The target is a type IV Mrr restriction endonuclease domain-containing protein from Paenibacillus sp. FSL A5-0031, possibly just one domain of it.

Target sequence: MYDRAEKAALERIRLKKASGIEEIDVMNGLRFEELLQSLFVKLGYLVQRTPASGDQGLDLILKRDGIKIGVQAKRYQPDQNVGNSAVQEVISGRLYYDCDEGWVVTNCMFTDPAKALAKKADIKLIDRTQLIKLLAKDDIS

Starting binder, a 64-residue minibinder: SIADEFRIVSEELVRRGLITQEQLFEYFKDVVTEAALRGDREALRRIKKTYKIQLDKLERQERQ

Folding the sequences together gives this model.
């Protein structure tokens, strides 16, 4: 029992260090968008940033294998949750920019209403736990 | 319909200078979300067309 708990704790520590998530927690939103752009380029996407206005609901446009993905990036204090408004922004941005998919990516967790809306509208949510794993995999290589 | 209402109301608000770009986006976001949850693809197409036209008008007004 304690052996499993020790292994899980050590792996969590390793993933956090490899991910750089604590540095993300203190960066501004524009730097977060730049970091995500670099991450997705390394993952094999063509990446474009939308205009700084951001008023049409997307921060990044990803393309791979003929699929266009709209991404909204939300960088908040780690104890905050991302709510419905971010999901609604991506629903709208997906339509405006003619994307096949819409994603919200955050260093935080999502509220239950945000998860429910995203499920109904087919919006992908990448929360803190998933972001750590993506960043750690990229760093390990 | 929701697309007709969005068109008529947004056209009037933009014509009278009563709505900002940010407020127009908030209105667009609300009607898109409703139409999307209904699965109404024709309404979505019309809402997007209206939004692009009215946004362009607002951008021209704010440059002046």
């Amino acid at each position: 029992m304690y052996d499993r708990a020790e292994k899980a704790a050590l792996e969590r520590i390793r993933l956090k260090k490899a991910s750089g998530i604590e540095e993300i927690d203190v960066m501004n939103g524009l730097r977060f968008e730049e970091l995500l752009q670099s991450l997705f380029v390394k993952l094999g996407y063509l990446v474009q940033r939308t205009p700084a206005s951001g008023d049409q609901g997307l921060d990044l446009i990803l393309k791979r294998d003929g699929i266009k993905i709209g991404v909204q990036a939300k960088r908040y204090q780690p104890d905050q949750n991302v709510g419905n408004s971010a999901v609604q922004e991506v629903i709208s941005g997906r339509l405006y920019y003619d994307c096949d998919e819409g994603w919200v990516v955050t260093n935080c967790m999502f509220t239950d209403p945000a998860k429910a809306l995203a499920k109904k509208a087919d919006i992908k949510l990448i929360d803190r736990t998933q972001l750590i794993k993506l960043l750690a995999k990229d760093d390990i290589s | 319909s929701i697309a007709d209402e969005f068109r008529i109301v947004s056209e009037e608000l933009v014509r009278r200078g009563l709505i900002t770009q940010e407020q127009l986006f908030e209105y667009f976001k609300d009607v898109v979300t409703e139409a999307a949850l209904r699965g109404d693809r024709e309404a979505l197409r019309r809402i997007k067309k209206t939004y692009k036209i009215q946004l362009d008008k607002l951008e021209r007004q704010e440059r002046q």

The site centres on a helical stretch of the target from Ser85 to Tyr96, with helical Leu117, Lys120 and Ala121 and loop residues Asp55, Gln56, Gly57 and Asp98 around it. The binder meets it with helices 2 and 3. All structures and binding outcomes here come from computation, not measurement.

Every swap is in the binder and is made on the current lead, initially the starting sequence.

## Design 1

Q: Which way, if any, would Phe28→Ala/Tyr51→Arg/Leu55→Ile move binding?

A: Sharply downward, by prediction, with no reliable pose. In the lead, Phe28 rests on the target's Ser92 and Leu95, Tyr51 hydrogen-bonds to its Gln56 and lies against Tyr96, and Leu55 is marginal. Losing both rings plausibly hollows out the interface, though the swaps cannot be separated.

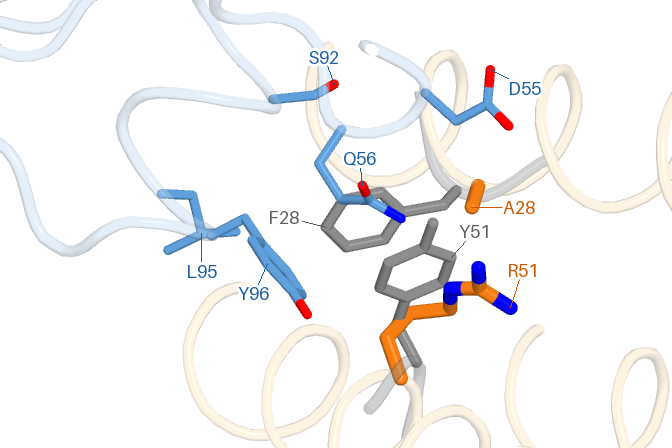
Tyr51→Arg and Phe28→Ala overlaid on the earlier pose near target Gln56, Ser92, Leu95 and Tyr96, with old side chains gray, new ones orange and target residues blue. These views use one predicted model apiece and draw its polar contacts as dashes; the description keeps to bonds found in a majority of the models.

## Design 2

Q: Does Thr33→Asn leave binding better or worse?

A: Much worse in the model, which cannot place the binder confidently. Thr33 packs against the target's Gln88. Asparagine lacks its methyl group and is more polar, so it may fit poorly there.

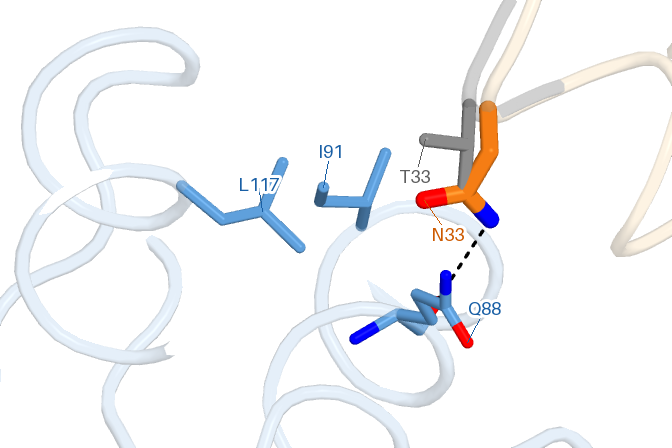
Thr33→Asn near target Gln88, Ile91 and Leu117.

## Design 3

Q: Does Lys52→Arg/Glu59→Arg reduce binding?

A: No, it increases predicted binding, and this becomes the lead. Lys52 lay against the target's Tyr96; Arg52 hydrogen-bonds to that residue's backbone and forms a salt bridge with Asp98. Arg59 grazes the target's Ser53, Gln56 and Tyr96, where glutamate made no steady contact. Binder Leu55 settles onto Tyr96, while Lys48 loses that contact and its hydrogen bond to the target's Leu95 backbone. Either swap could be responsible.

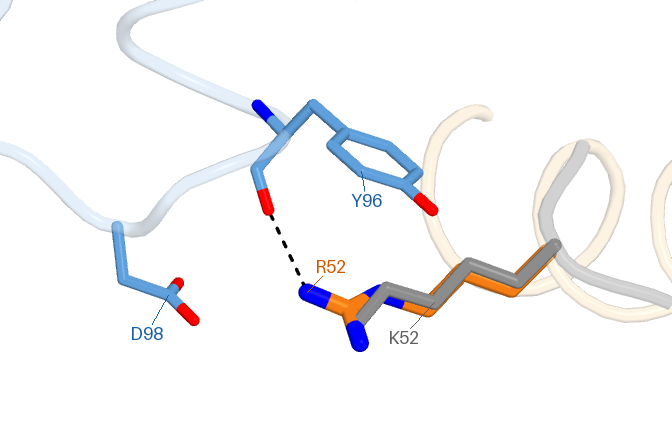
Lys52→Arg beside target Tyr96 and Asp98.

## Design 4

Q: Should I expect Lys29→Arg/Arg59→Tyr to boost binding?

A: No, expect about the same, so the lead stays. Like lysine, Arg29 packs against the target's Gln88 and Glu89, but it drops the hydrogen bond to Ser85. Tyr59 remains peripheral, and binder Lys48 regains its backbone bond. A long, positive side chain at 29 appears acceptable.

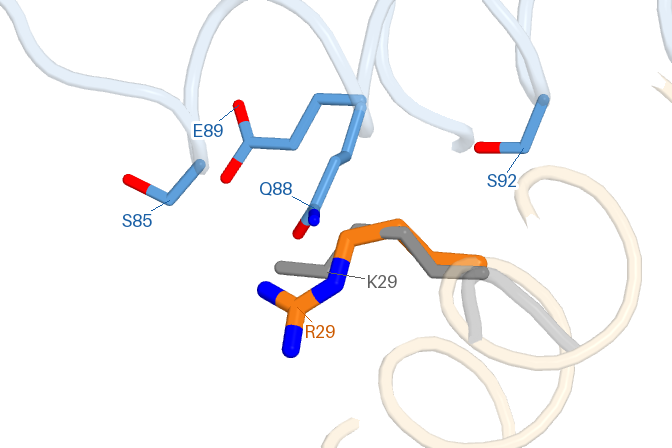
Lys29→Arg among target Ser85, Gln88, Glu89 and Ser92.

## Design 5

Q: Does the Val32→Ala/Arg59→Glu variant bind more tightly than the current lead?

A: No, modelled binding is far weaker, with no dependable pose. Val32 covers the target's Ile91 and Leu95, and alanine would probably leave a gap. Restoring Glu59 may also contribute.

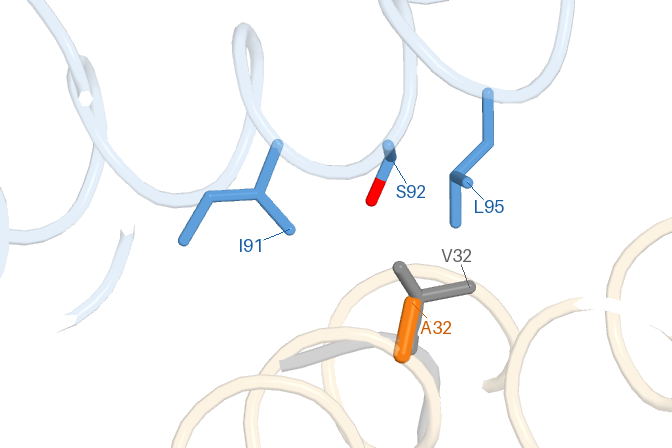
Val32→Ala facing target Ile91, Ser92 and Leu95.

## Design 6

Q: Is Arg7→Glu/Glu34→Val/Ala36→Val likely to gain or lose affinity?

A: Likely to gain, and it takes the lead. Ala36 only brushed the target's Ile91, whereas Val36 packs against both Ile91 and Ala121. Positions 7 and 34 make no steady contact before or after. Filling this hydrophobic patch is a plausible cause, though not an isolated one.

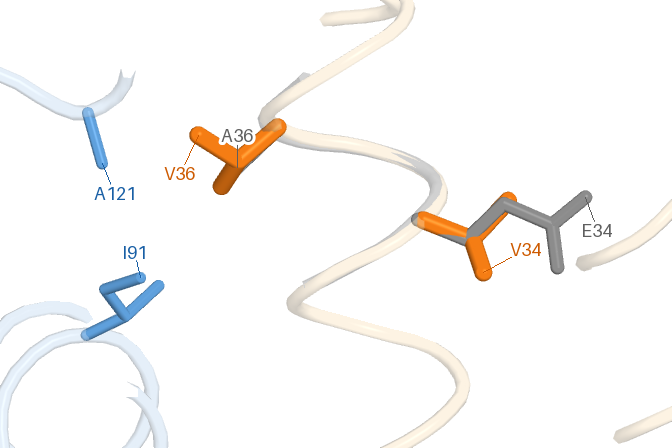
Ala36→Val and Glu34→Val, with target Ile91 and Ala121.

## Design 7

Q: In what direction would Lys29→Tyr move binding?

A: Steeply downward in the prediction, leaving no trustworthy pose. Lys29 hydrogen-bonds to the target's Ser85 and runs along Gln88 and acidic Glu89. A rigid, neutral ring probably cannot replace its flexibility and charge.

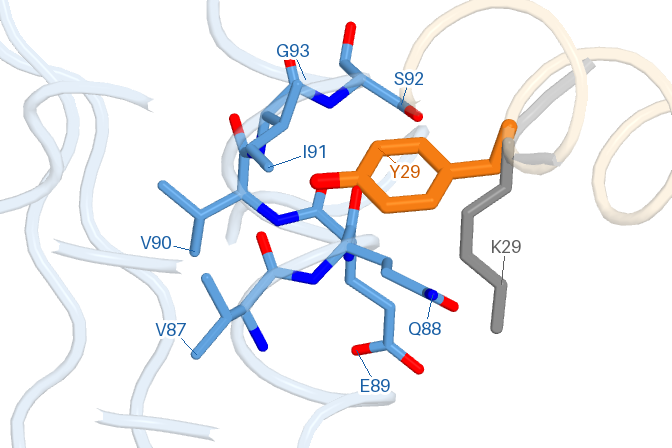
Lys29→Tyr overlaid on the earlier pose near target Gln88, Glu89 and Ser92.

## Design 8

Q: Is binding better or worse with Phe28→Met/Thr33→Leu?

A: Far worse, as computed. Met28 keeps phenylalanine's contact with the target's Ser92 but loses Leu95. Leu33 keeps Gln88 and adds the target's Leu117, yet binder Leu37 loses Leu117 and Val32 loses Ile91. Binder Lys29 gains a salt bridge to Glu89, which apparently cannot offset the disturbed hydrophobic packing.

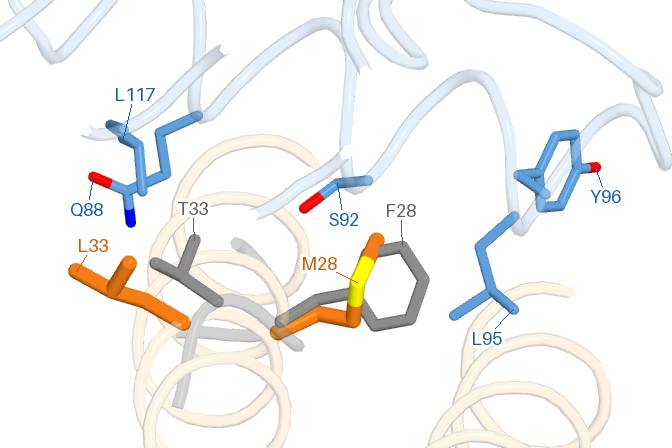
Phe28→Met and Thr33→Leu with target Gln88, Ser92, Leu95 and Leu117.

## Design 9

Q: Does Arg52→Lys/Glu62→Ala weaken binding?

A: No, predicted binding strengthens, giving a new lead. Lys52 trades arginine's hydrogen bond and salt bridge for packing on the target's Tyr96. Binder Lys48 recovers Tyr96 and its bond to the Leu95 backbone, and Leu44 packs on Leu95. Position 62 has no steady contact either way. Arg52's polar links therefore look dispensable, although removing Glu62 may matter too.

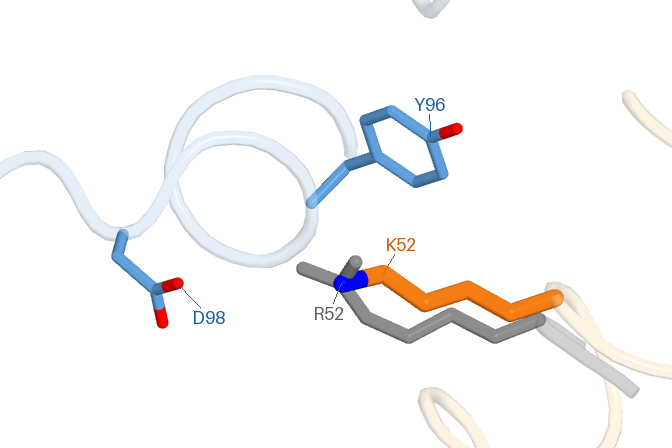
Arg52→Lys beside target Tyr96 and Asp98.

## Design 10

Q: Should I expect a boost from Lys29→Asp?

A: No, expect a large decline and no credible pose. Aspartate is probably too short to reach the target's Ser85 as lysine does, and it brings negative charge near Glu89.

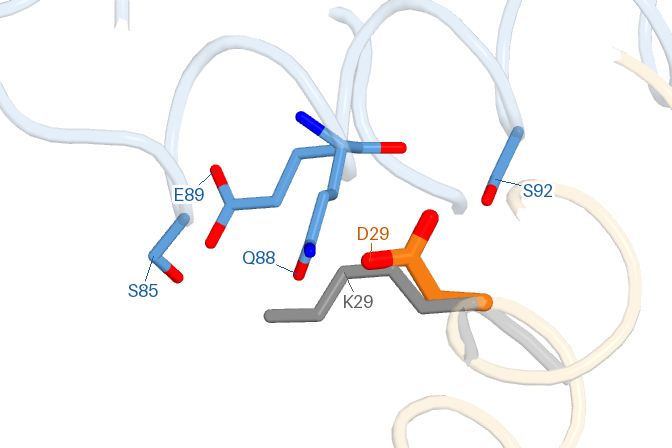
Lys29→Asp overlaid on the earlier pose near target Ser85, Gln88 and Glu89.

## Design 11

Q: Does Lys29→His/Val36→Ile bind more tightly than the current lead?

A: No, it is predicted to bind far more weakly, and its placement is uncertain. Histidine is shorter than lysine and mostly neutral, likely a poor partner for the target's Ser85 and Glu89. Isoleucine might crowd the target's Ile91 and Ala121, but its separate effect is unknown.

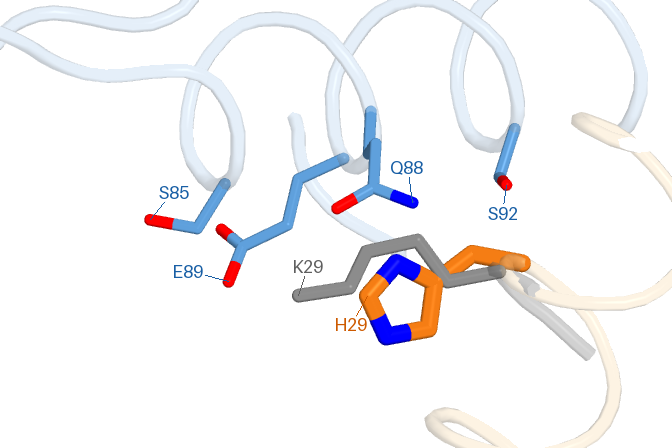
Lys29→His among target Ser85, Gln88, Glu89 and Ser92.

## Design 12

Q: Is Asp30→Asn likely to gain or lose affinity?

A: Likely to gain, and it is carried forward. Both side chains merely skim the target's Gln88, so contacts do not explain the result. Shedding a negative charge near the target's Glu89 might help.

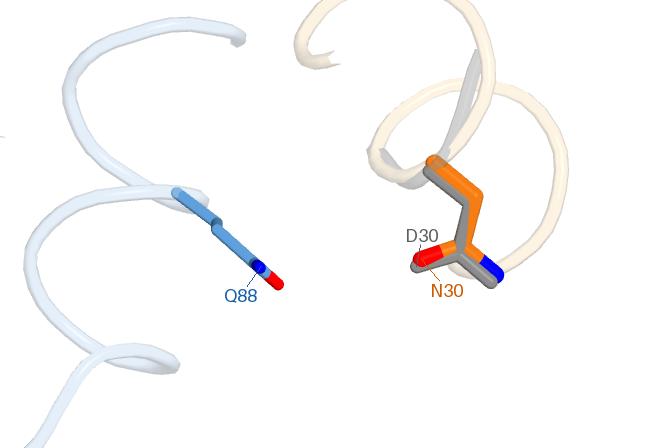
Asp30→Asn next to target Gln88.

## Design 13

Q: Which way would Phe28→Gln/Lys29→Leu shift binding?

A: Far downward in the model, with no settled pose. Glutamine offers a polar group where phenylalanine covered the target's Leu95, while leucine cannot hydrogen-bond to its Ser85 or complement Glu89. Either mismatch could suffice.

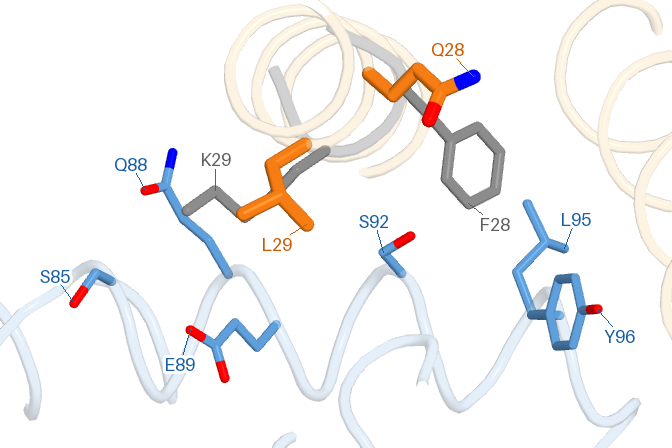
Lys29→Leu and Phe28→Gln with target Ser85, Glu89, Ser92 and Leu95.

## Design 14

Q: Does Phe25→Thr/Leu55→Val make for better or worse binding?

A: Much worse, by prediction. Phe25 packed on the target's Gln56 and Ser92, and Leu55 grazed Gln56 and Tyr96; neither smaller replacement holds a contact. Binder Lys29 also leaves Ser85 and Gln88, gaining Ser92 and a salt bridge to Glu89. This edge seems to need bulk.

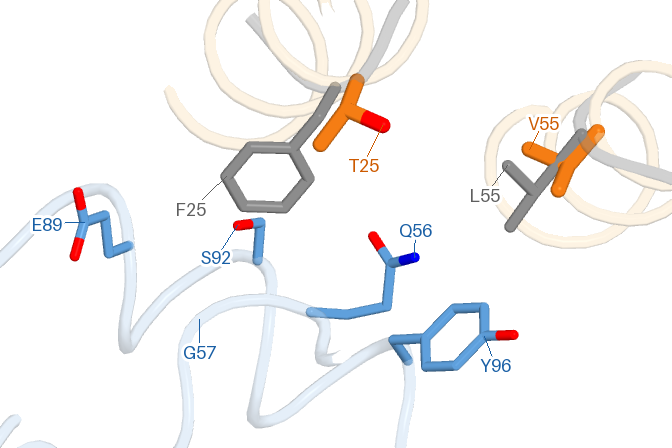
Phe25→Thr and Leu55→Val near target Gln56, Ser92 and Tyr96.

## Design 15

Q: Does Phe28→Asn/Lys29→Glu/Val36→Ala reduce binding?

A: Yes, predicted binding falls greatly, and no convincing pose emerges. The swaps remove the ring over the target's Leu95, reverse the charge beside its Glu89 and shrink the cover on Ile91 and Ala121. All may contribute.

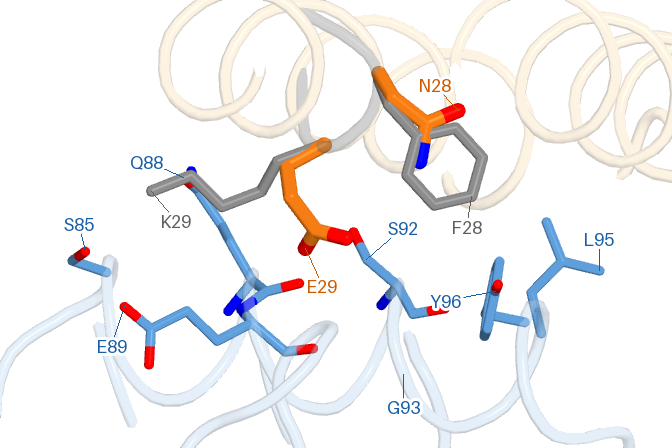
Lys29→Glu and Phe28→Asn overlaid on the earlier pose near target Ser85, Glu89, Ser92 and Leu95.

## Design 16

Q: Should I expect Asn30→Ser/Leu37→Pro/Tyr51→His to boost binding?

A: No, expect a steep decline. Leu37 packed on the target's Leu117 and Lys120, but Pro37 only grazes Lys120 and may distort helix 2. His51 keeps the hydrogen bond to the target's Gln56 and contact with Tyr96, yet no longer packs on Gln56. Ser30 loses a faint touch on Gln88, and binder Lys29 loses Ser85. No single swap can be blamed.

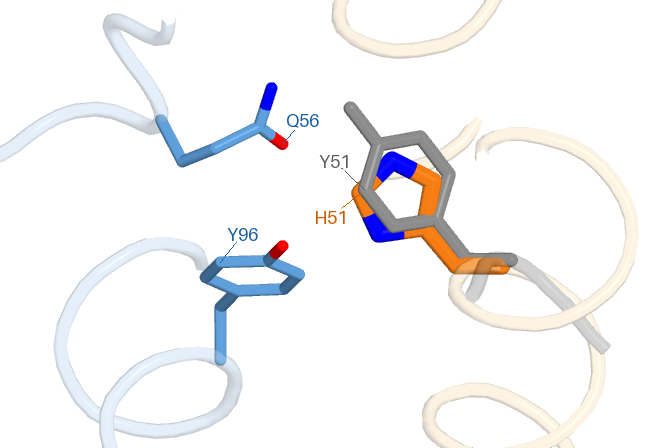
Tyr51→His beside target Gln56 and Tyr96.

## Design 17

Q: Does Leu44→Ile/Lys52→Glu/Leu55→Lys bind more tightly than the current lead?

A: No, computed binding is far weaker. Ile44 retains the target's Leu95, and Lys55 packs on Gln56 and Tyr96, which leucine only brushed. Glu52, however, largely lets go of Tyr96 and may repel the target's Asp98. Binder Phe28, Val32 and Thr33 lose Leu95, Ile91 and Gln88 respectively, suggesting a shifted helix 2.

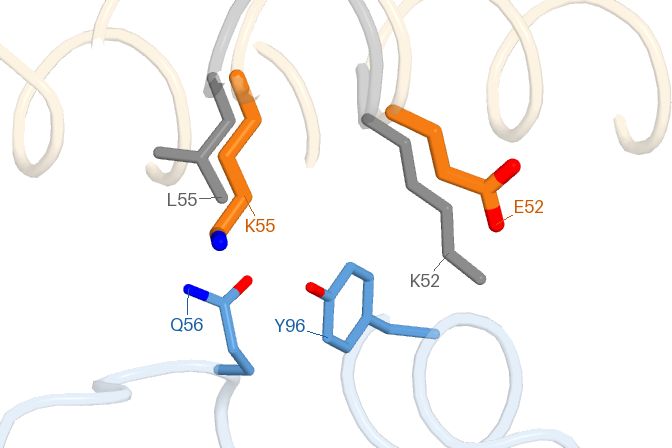
Leu55→Lys and Lys52→Glu beside target Gln56 and Tyr96.

## The final binder

Design 12 is the overall best, with a confidently modelled interface and predicted binding far better than the start. It carries Arg7→Glu/Asp30→Asn/Glu34→Val/Ala36→Val/Glu59→Arg/Glu62→Ala, with position 52 back to lysine.

Final sequence: SIADEFEIVSEELVRRGLITQEQLFEYFKNVVTVAVLRGDREALRRIKKTYKIQLDKLRRQARQ

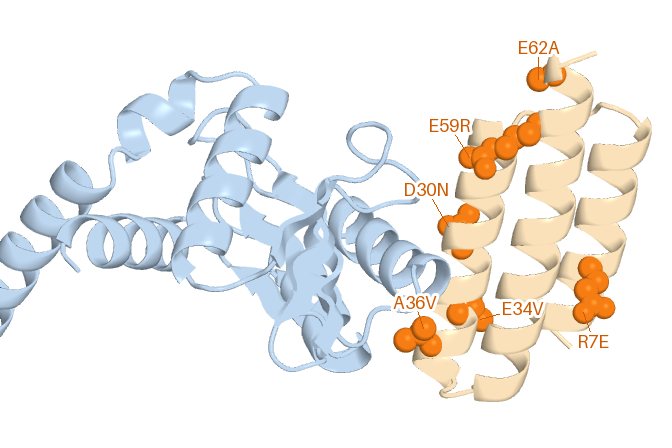
The whole final complex, with the target pale blue, the binder pale orange and side chains that differ from the start as orange spheres.

## What this target wants

On binder helix 2, the predictions favor aromatic Phe25 and Phe28 over the target's Gln56, Ser92 and Leu95, and hydrophobic Val32, Val36 and Leu37 across its Ile91, Leu95, Leu117 and Ala121. They favor compact Thr33 against the target's Gln88, neutral asparagine over aspartate at 30, and a long, positive side chain at 29 beside the target's Glu89.

On helix 3, they favor keeping Leu44 on the target's Leu95, Lys48 bonded to that residue's backbone and to Asp98, Tyr51 bonded to its Gln56, and a positive residue at 52 by its Tyr96.

They disfavor acidic or aromatic residues at 29 and asparagine at 33. Judging from combined swaps only, they also argue against shrinking the aromatic and hydrophobic side chains, proline at 37 and glutamate at 52. A new salt bridge appears to be poor compensation for lost packing.